# Side-chain swaps in a minibinder against peptidase M19

The target is peptidase M19 from Pseudomonadota.

Target sequence: MTHYRVNELGDIQTEAPVHGGLTDFGADVVRRCNSLGIVVDVAHGTYDLVKRAASVTTKPLVLSHTALATHPGARSRLITADHARAVAQTGGVIGVWPSSGTFRDLDGMAHGFKRMVDVVGIEHVGLGTDMYGFISPPVFRDYDQLPALGAALLSAGFSRKETDLLLGGNYRRVFEASMA

Starting binder sequence: GLVGEPWFVNTPLYANGKPVMTLTIPLFPTKITYDKKKEILTLEAKKKKVVIDAKKRTVKVTGKKGETLEVSY

The predicted pose of the binder on its target:
């Protein structure tokens, strides 16, 4: 039986790295999550954290809220193409976040989706959320704001099937795989 | 009803007061129990049981073979 209190799991993007990424204890947490059907969300983790988590995991990872960095001086919470690919190679999903600091409007956000899809493919991109909480009901199909985002995704050139994947289908695949 | 619908328990794991990872625990509960006095929510499903203790601020997940993970939030 493992009782865990969070102290030293690995490095985060907004702090100086001190562990070289994911620790041995962090890797043990990932393995335990895989056996329990718990999805590991590596948002906030450094590239080196995500690399090791991807090498250890037997189930898809999620990176729940970010966007691609467009230049070397971009905000530390944004990610590179290699960072995104490390998540995708696990079968995982990267969530494109609705940050007004990153995207001016829904059209800009839809192009953010397109850029991420160009890097990792349509099956590995989703709508980013910053949900920290106790319980979340399944809401991907019923968000009131989703029709306007869906229209923007269609206007950016995504098919209806692709838009459905981006707005929930890819996350559902990951959750089902983790529960298997 | 809440029974039979998918539930997602999200619990952040922290280092230095900042989240490092978040755990998302999907399940289809077959039984849901809430003890108001102890503030304990229990979600039972076929393959796992989730016990959320609001006073201790812990989430404990137990798998079908008895394997466990307990985290503080």
């Amino acid at each position: 039986m493992t009782h865990y209190r969070v102290n030293e799991l690995g490095d985060i993007q907004t702090e100086a790295p001190v562990h070289g990424g994911l620790t041995d204890f962090g890797a043990d947490v990932v393995r335990r999550c895989n056996s329990l059907g718990i999805v590991v969300d590596v948002a906030h983790g450094t590239y080196d954290l995500v690399k090791r988590a991807a090498s250890v995991t037997t189930k898809p990872l999620v990176l729940s809220h970010t966007a691609l960095a467009t230049h070397p001086g971009a905000r530390s919470r944004l990610i590179t193409a290699d960072h995104a690919r490390a998540v995708a190679q696990t079968g995982g999903v990267i969530g494109v976040w609705p940050s007004s600091g990153t995207f001016r409007d829904l059209d800009g956000m839809a192009h953010g989706f397109k850029r991420m899809v160009d890097v990792v493919g349509i099956e590995h991109v989703g709508l980013g959320t910053d949900m920290y909480g106790f319980i979340s009901p399944p809401v991907f199909r019923d968000y009131d704001q989703l029709p306007a985002l869906g229209a923007a995704l269609l206007s950016a050139g995504f098919s209806r099937k692709e838009t459905d994947l981006l707005l929930g289908g890819n996350y559902r695949r990951v959750f089902e795989a983790s529960m298997a | 009803g809440l029974v039979g619908e998918p539930w997602f328990v999200n619990t952040p794991l922290y280092a230095n007061g900042k989240p490092v990872m978040t755990l998302t625990i999907p399940l289809f509960p077959t039984k849901i129990t809430y003890d108001k006095k102890k503030e304990i929510l229990t979600l039972e499903a076929k393959k796992k049981k989730v016990v959320i203790d609001a006073k201790k601020r812990t989430v404990k997940v137990t798998g079908k073979k008895g394997e466990t993970l307990e985290v503080s939030y």

All structures and changes in binding described here are predictions, not measurements.

## 1. Ile52 to Met

Swapping binder Ile52 to Met leaves predicted binding about the same. This strand residue trades contact with target Phe134 for neighboring Ile135. Both side chains are hydrophobic and presumably serve this patch similarly. The starting design stays.

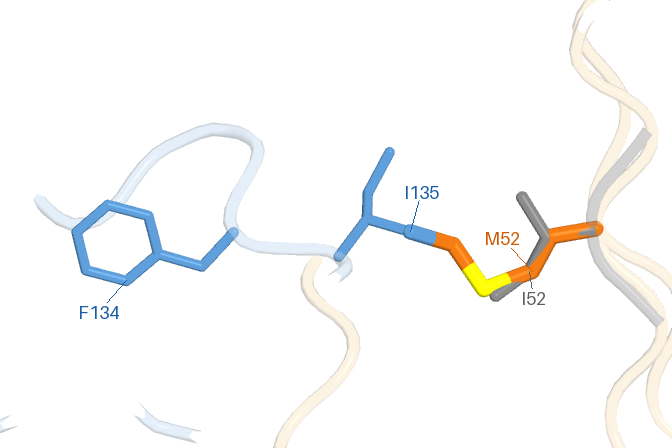
Binder Ile52 to Met, with the old side chain gray, the new one orange, and target Phe134 and Ile135 blue. Each close-up shows one of several predicted models, with close polar atoms joined by dashes; some don't hold up in repeat predictions, and the text doesn't count them.

## 2. Val61 to Tyr

Changing binder Val61 to Tyr is predicted to destabilize the complex. Valine, on a strand, rests against target Leu36 and Ile38, whereas the variant cannot be placed reliably on the target. The ring may be too bulky, and valine stays.

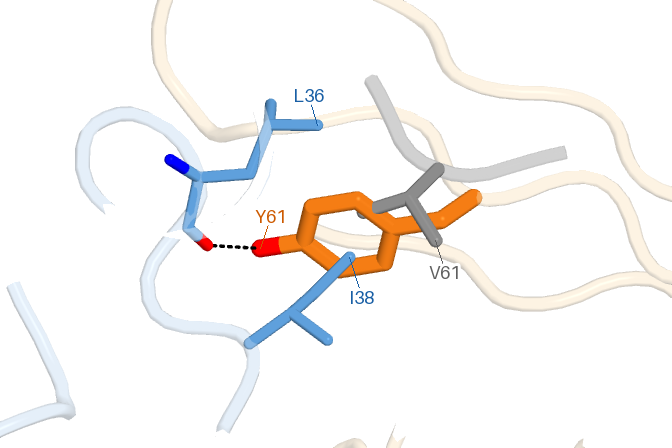
Binder Val61 to Tyr, beside target Leu36 and Ile38.

## 3. Glu67 to Phe

The binder swap Glu67 to Phe is computed to be unfavorable. Glutamate lies on a strand against target Leu36, which might seem to invite a hydrophobic replacement. The variant yields no dependable bound structure, however, so contacts cannot explain the loss. Glutamate is retained.

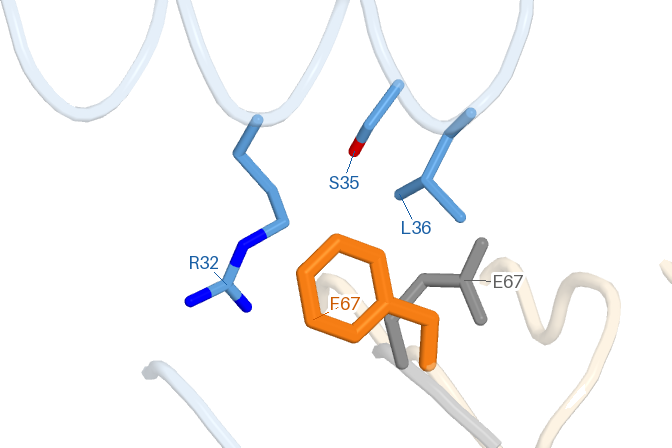
Binder Glu67 to Phe, near target Arg32, Ser35 and Leu36.

## 4. Pro19 to Asn

With binder Pro19 changed to Asn, the prediction is essentially unchanged. This loop residue still touches target His44 and adds hydrogen bonds to His44 and Tyr132. Those bonds may only repay the cost of taking polar groups out of water. Proline stays.

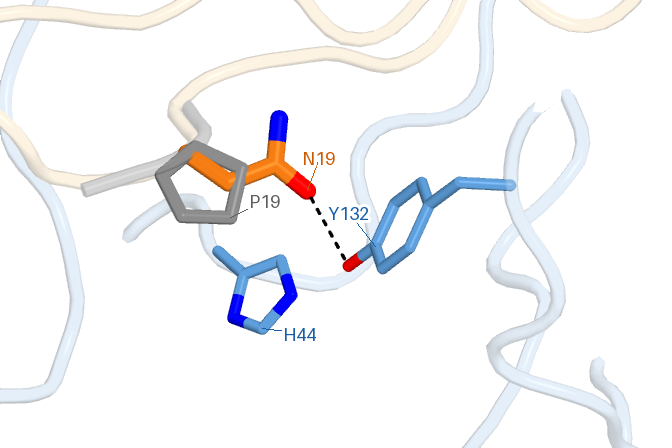
Binder Pro19 to Asn, with target His44 and Tyr132.

## 5. Thr24 to Ile

Changing binder Thr24 to Ile is predicted to stabilize the complex. This strand position keeps its backbone hydrogen bond with target Val39 and its contact with Phe175, while adding packing against Val39 and Asp41. Binder Met21 also picks up target Val40.

Both side chains are beta-branched and suit a strand, but isoleucine offers more nonpolar surface, which probably fills the site better. This variant becomes the best design so far.

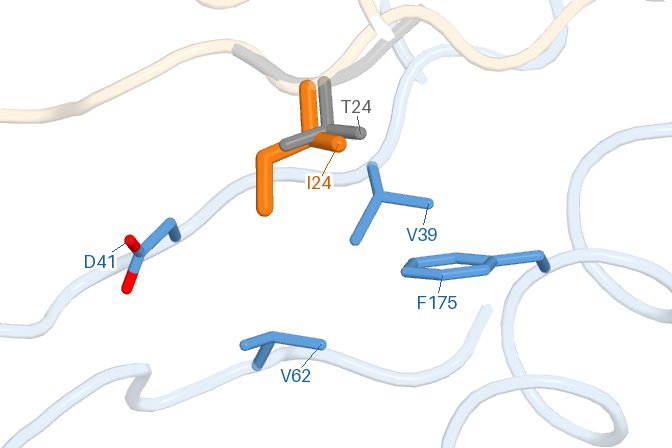
Binder Thr24 to Ile, among target Val39, Asp41, Val62 and Phe175.

## 6. Phe8 to Met and Leu23 to Tyr

Together, binder Phe8 to Met and Leu23 to Tyr come out behind in the prediction. Both original strand residues make hydrophobic contacts, phenylalanine with target Pro138 and Phe175, and leucine with target Cys33 and Ile38. The variant's placement is uncertain. Losing one ring or crowding in the other could be responsible, and neither swap is kept.

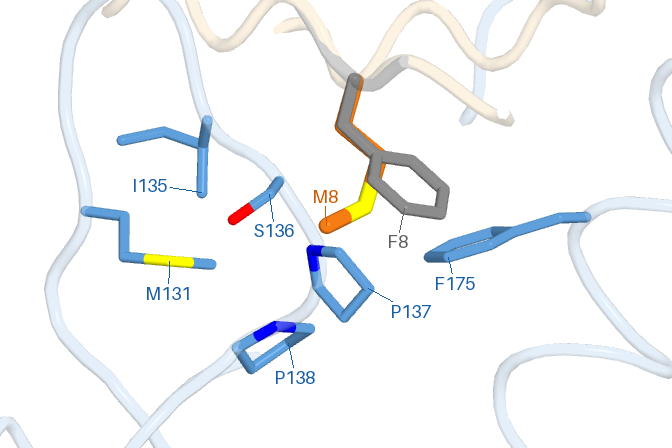
Binder Phe8 to Met, near target Ser136, Pro138 and Phe175.

## 7. Pro6 to Leu and Thr68 to Ser

Pairing binder Pro6 to Leu with Thr68 to Ser is computed to be favorable. The loop proline only grazes target Pro138, whereas leucine settles against target Met179. On its strand, serine preserves threonine's backbone hydrogen bond to target Arg32. Binder Ala15 also gains contact with target Val6.

Added hydrophobic packing is a plausible cause, though the swaps' effects cannot be separated. Both are carried forward.

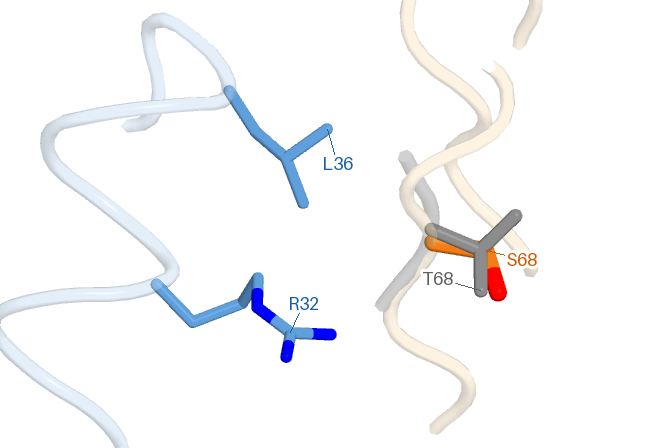
Binder Thr68 to Ser, beside target Arg32 and Leu36.

## 8. Thr22 to Arg, Lys47 to Gln and Val71 to Arg

The binder swaps Thr22 to Arg, Lys47 to Gln and Val71 to Arg are predicted to destabilize the complex. Arg22 keeps the backbone pairing with target Asp41, adding a salt bridge to it and hydrogen bonds to target His44 and Tyr132. Binder loop position 47 remains peripheral, and strand position 71 loses its faint contact with target Thr2 and Tyr4.

The new contacts do not explain the loss, although burying a large charged group may be costly. All three swaps are dropped.

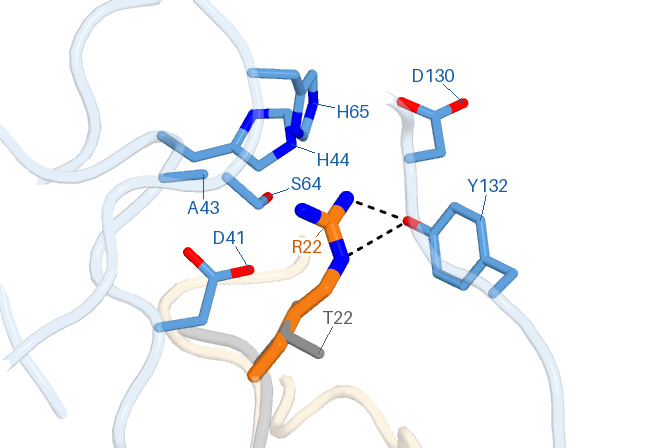
Binder Thr22 to Arg, near target Asp41, His44 and Tyr132.

## 9. Val20 to Phe, Val61 to Phe and Gly63 to Phe

Changing binder Val20, Val61 and Gly63 each to Phe puts the variant far behind in the prediction. Beforehand, these strand residues meet the target as follows: Val20 nestles against its Leu9, Gly10 and Ile12, Val61 against its Leu36 and Ile38, and Gly63 just brushes its Leu36. Afterward, no trustworthy binding arrangement emerges. The rings probably overcrowd the interface, but none can be blamed alone, and none is kept.

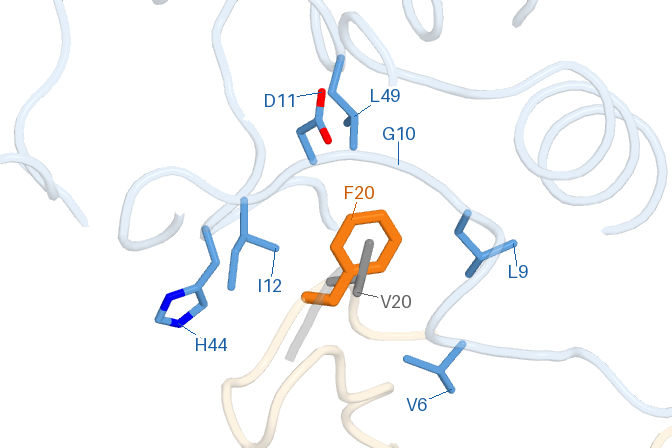
Binder Val20 to Phe, with target Leu9, Gly10 and Ile12.

## 10. Leu6 to Pro, Tyr14 to Arg and Phe28 to Tyr

A variant combining binder Leu6 to Pro, Tyr14 to Arg and Phe28 to Tyr comes out ahead in the prediction. The restored proline gives up leucine's contact with target Met179, and arginine loses tyrosine's light touch on target Val6. In its loop, binder Tyr28 leans on target Met179 as phenylalanine does, while binder Asn10 gains packing with target Met131.

These contacts offer no clear explanation, though they suggest that leucine is dispensable at position 6. All three swaps enter the best design so far.

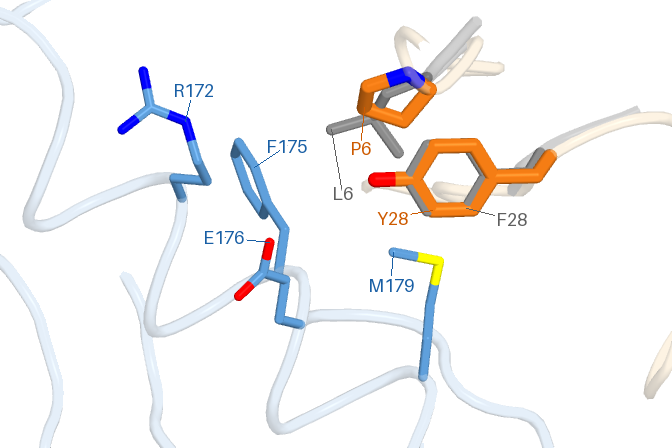
Binder Leu6 to Pro and Phe28 to Tyr, near target Arg172, Phe175, Glu176 and Met179.

## 11. Thr11 to Val and Lys18 to Glu

Binder Thr11 to Val and Lys18 to Glu are jointly predicted to stabilize the complex. The strand threonine hardly reaches target Gly133, whereas valine, with a methyl replacing the hydroxyl, packs against target Phe134. In the loop, lysine's contact with target Ile12 and salt bridge with Glu15 give way to glutamate's hydrogen bonds with target Thr14 and His44.

The gain could come from the nonpolar contact, the new polar partners or both. The pair is kept.

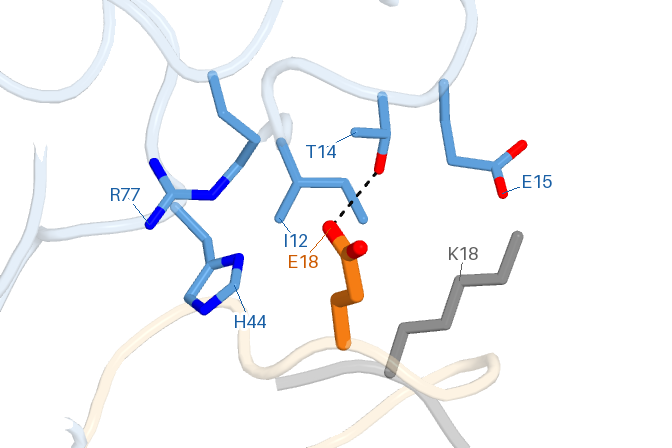
Binder Lys18 to Glu, among target Ile12, Thr14, Glu15, His44 and Arg77.

## 12. Ile24 to Lys, Tyr28 to Ser and Ser68 to Thr

The combination of binder Ile24 to Lys, Tyr28 to Ser and Ser68 to Thr is computed to be unfavorable. Lysine forms a salt bridge with target Asp41 and touches Phe175, but lacks isoleucine's packing with target Val39 and Met131. The small serine at position 28 scarcely reaches target Met179, and threonine keeps the backbone bond to target Arg32.

Lost hydrophobic contact may outweigh the new charge pair. The variant is set aside.

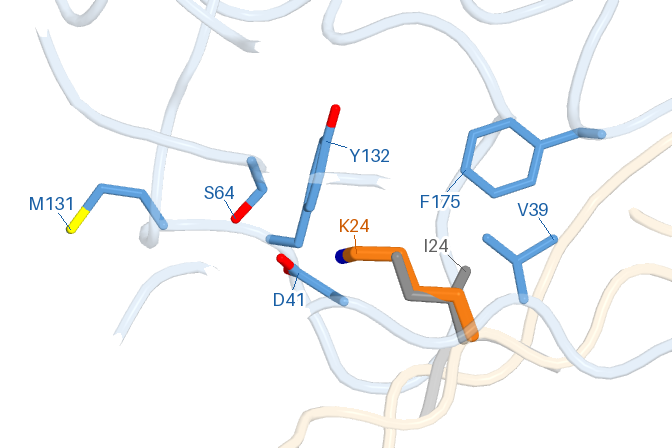
Binder Ile24 to Lys, with target Val39, Asp41, Met131 and Phe175.

## 13. Glu5 to Asp and Trp7 to Leu

Binder Glu5 to Asp with Trp7 to Leu comes out level in the prediction. Loop position 5 exchanges packing against target Pro138 for a salt bridge with target Arg172. On the strand, leucine meets target Ile135 as tryptophan does, so the large ring may be unnecessary, unless the swaps offset each other. Neither is adopted.

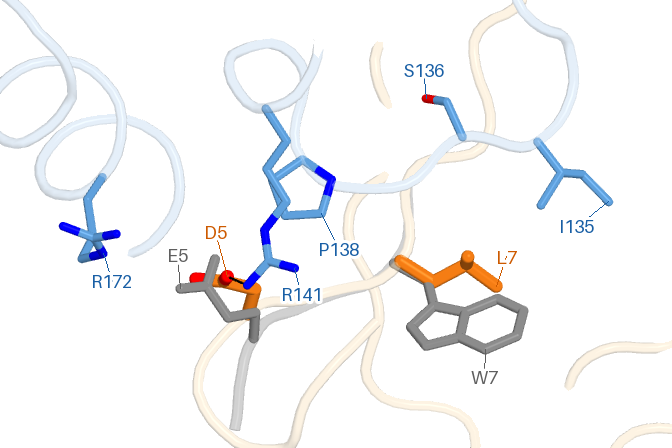
Binder Glu5 to Asp and Trp7 to Leu, near target Ile135, Pro138 and Arg172.

## 14. Ile24 to Leu and Val61 to Trp

Swapping binder Ile24 to Leu and Val61 to Trp is predicted to destabilize the complex greatly. Leucine retains the contacts with target Val39 and Asp41 but trades Met131 for Val62. Tryptophan touches target Leu36 but not Ile38. Binder Leu23 also loses target Ile38, and binder Leu69 loses target Arg32.

Crowding at position 61 would fit the tyrosine and phenylalanine variants, though leucine may contribute. Both swaps are discarded.

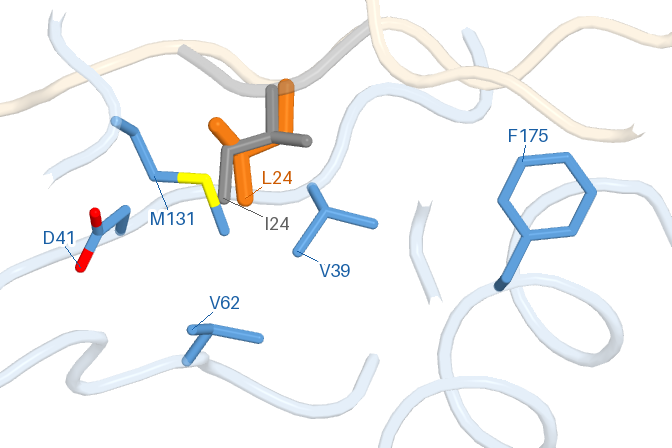
Binder Ile24 to Leu, among target Val39, Asp41, Val62 and Met131.

## 15. Thr22 to Tyr

On its own, binder Thr22 to Tyr comes out behind in the prediction. Tyrosine maintains the backbone pairing with target Asp41, adds packing with His44 and His65, and hydrogen-bonds to His44. Meanwhile, binder Glu18 loses its hydrogen bonds to target Thr14 and His44. The ring appears to gain contacts at a neighbor's expense, and threonine stays.

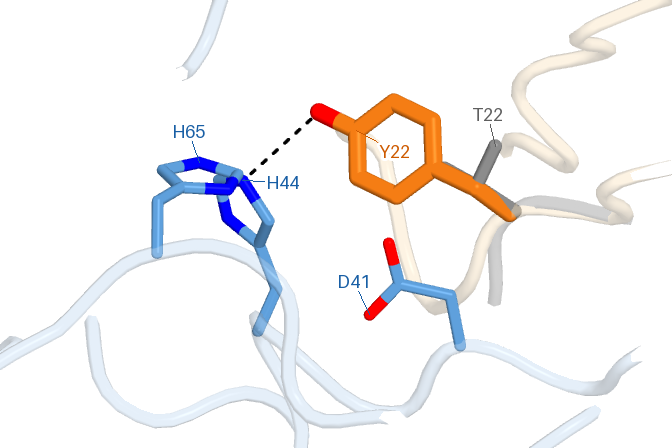
Binder Thr22 to Tyr, beside target Asp41, His44 and His65.

## 16. Leu69 to Arg

The binder swap Leu69 to Arg is computed to be strongly unfavorable. Leucine, on a strand, lies against target Tyr4 and Arg32. Arginine instead touches target Leu36 and brings its positive charge close to that of Arg32, while binder Val59 and Val61 lose contact with target Phe134 and Leu36, respectively. Repulsion and disturbed packing are the likely causes. Leucine is retained.

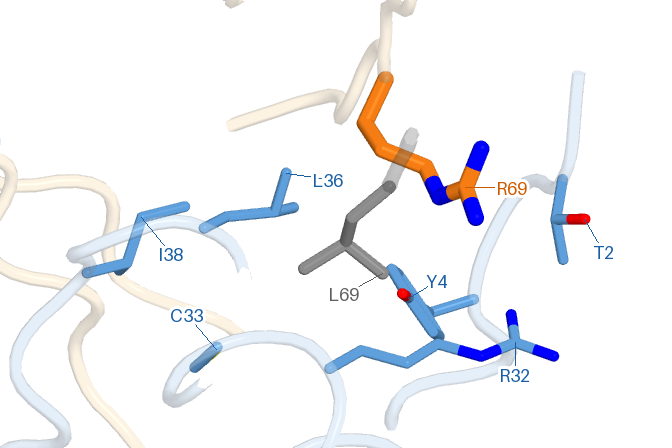
Binder Leu69 to Arg, near target Tyr4, Arg32 and Leu36.

## What this target wants from a binder

The best design overall is variant 11, which comes out far ahead of the start in the prediction. It carries Thr11 to Val, Tyr14 to Arg, Lys18 to Glu, Thr24 to Ile, Phe28 to Tyr and Thr68 to Ser.

Final binder sequence: GLVGEPWFVNVPLRANGEPVMTLIIPLYPTKITYDKKKEILTLEAKKKKVVIDAKKRTVKVTGKKGESLEVSY

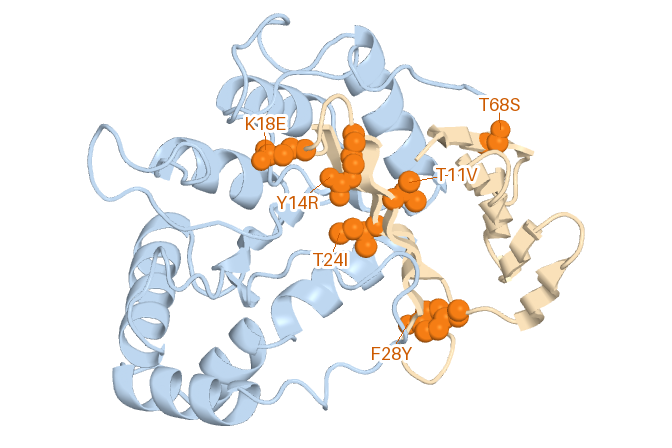
The final complex, with the target pale blue, the binder pale orange and side chains that differ from the start as orange spheres.

The predictions favor backbone pairing surrounded by well-fitted hydrophobic side chains. Binder Phe8 and Asn10 pair with target Ser136 and Phe134, and binder Thr22 and Ile24 with target Asp41 and Val39. Single swaps support isoleucine at binder position 24, compact threonine at 22, valine at 61 against target Leu36 and Ile38, glutamate at 67 and leucine at 69.

Combined swaps give less certain support to binder valines at 11 and 20, leucine at 23, aromatic rings at 8 and 28, and glutamate at 18 facing target Thr14 and His44.

The predictions disfavor aromatic bulk at binder positions 61 and 67, positive charge at 69 beside target Arg32, and large side chains at 22, even when these add hydrogen bonds or a salt bridge.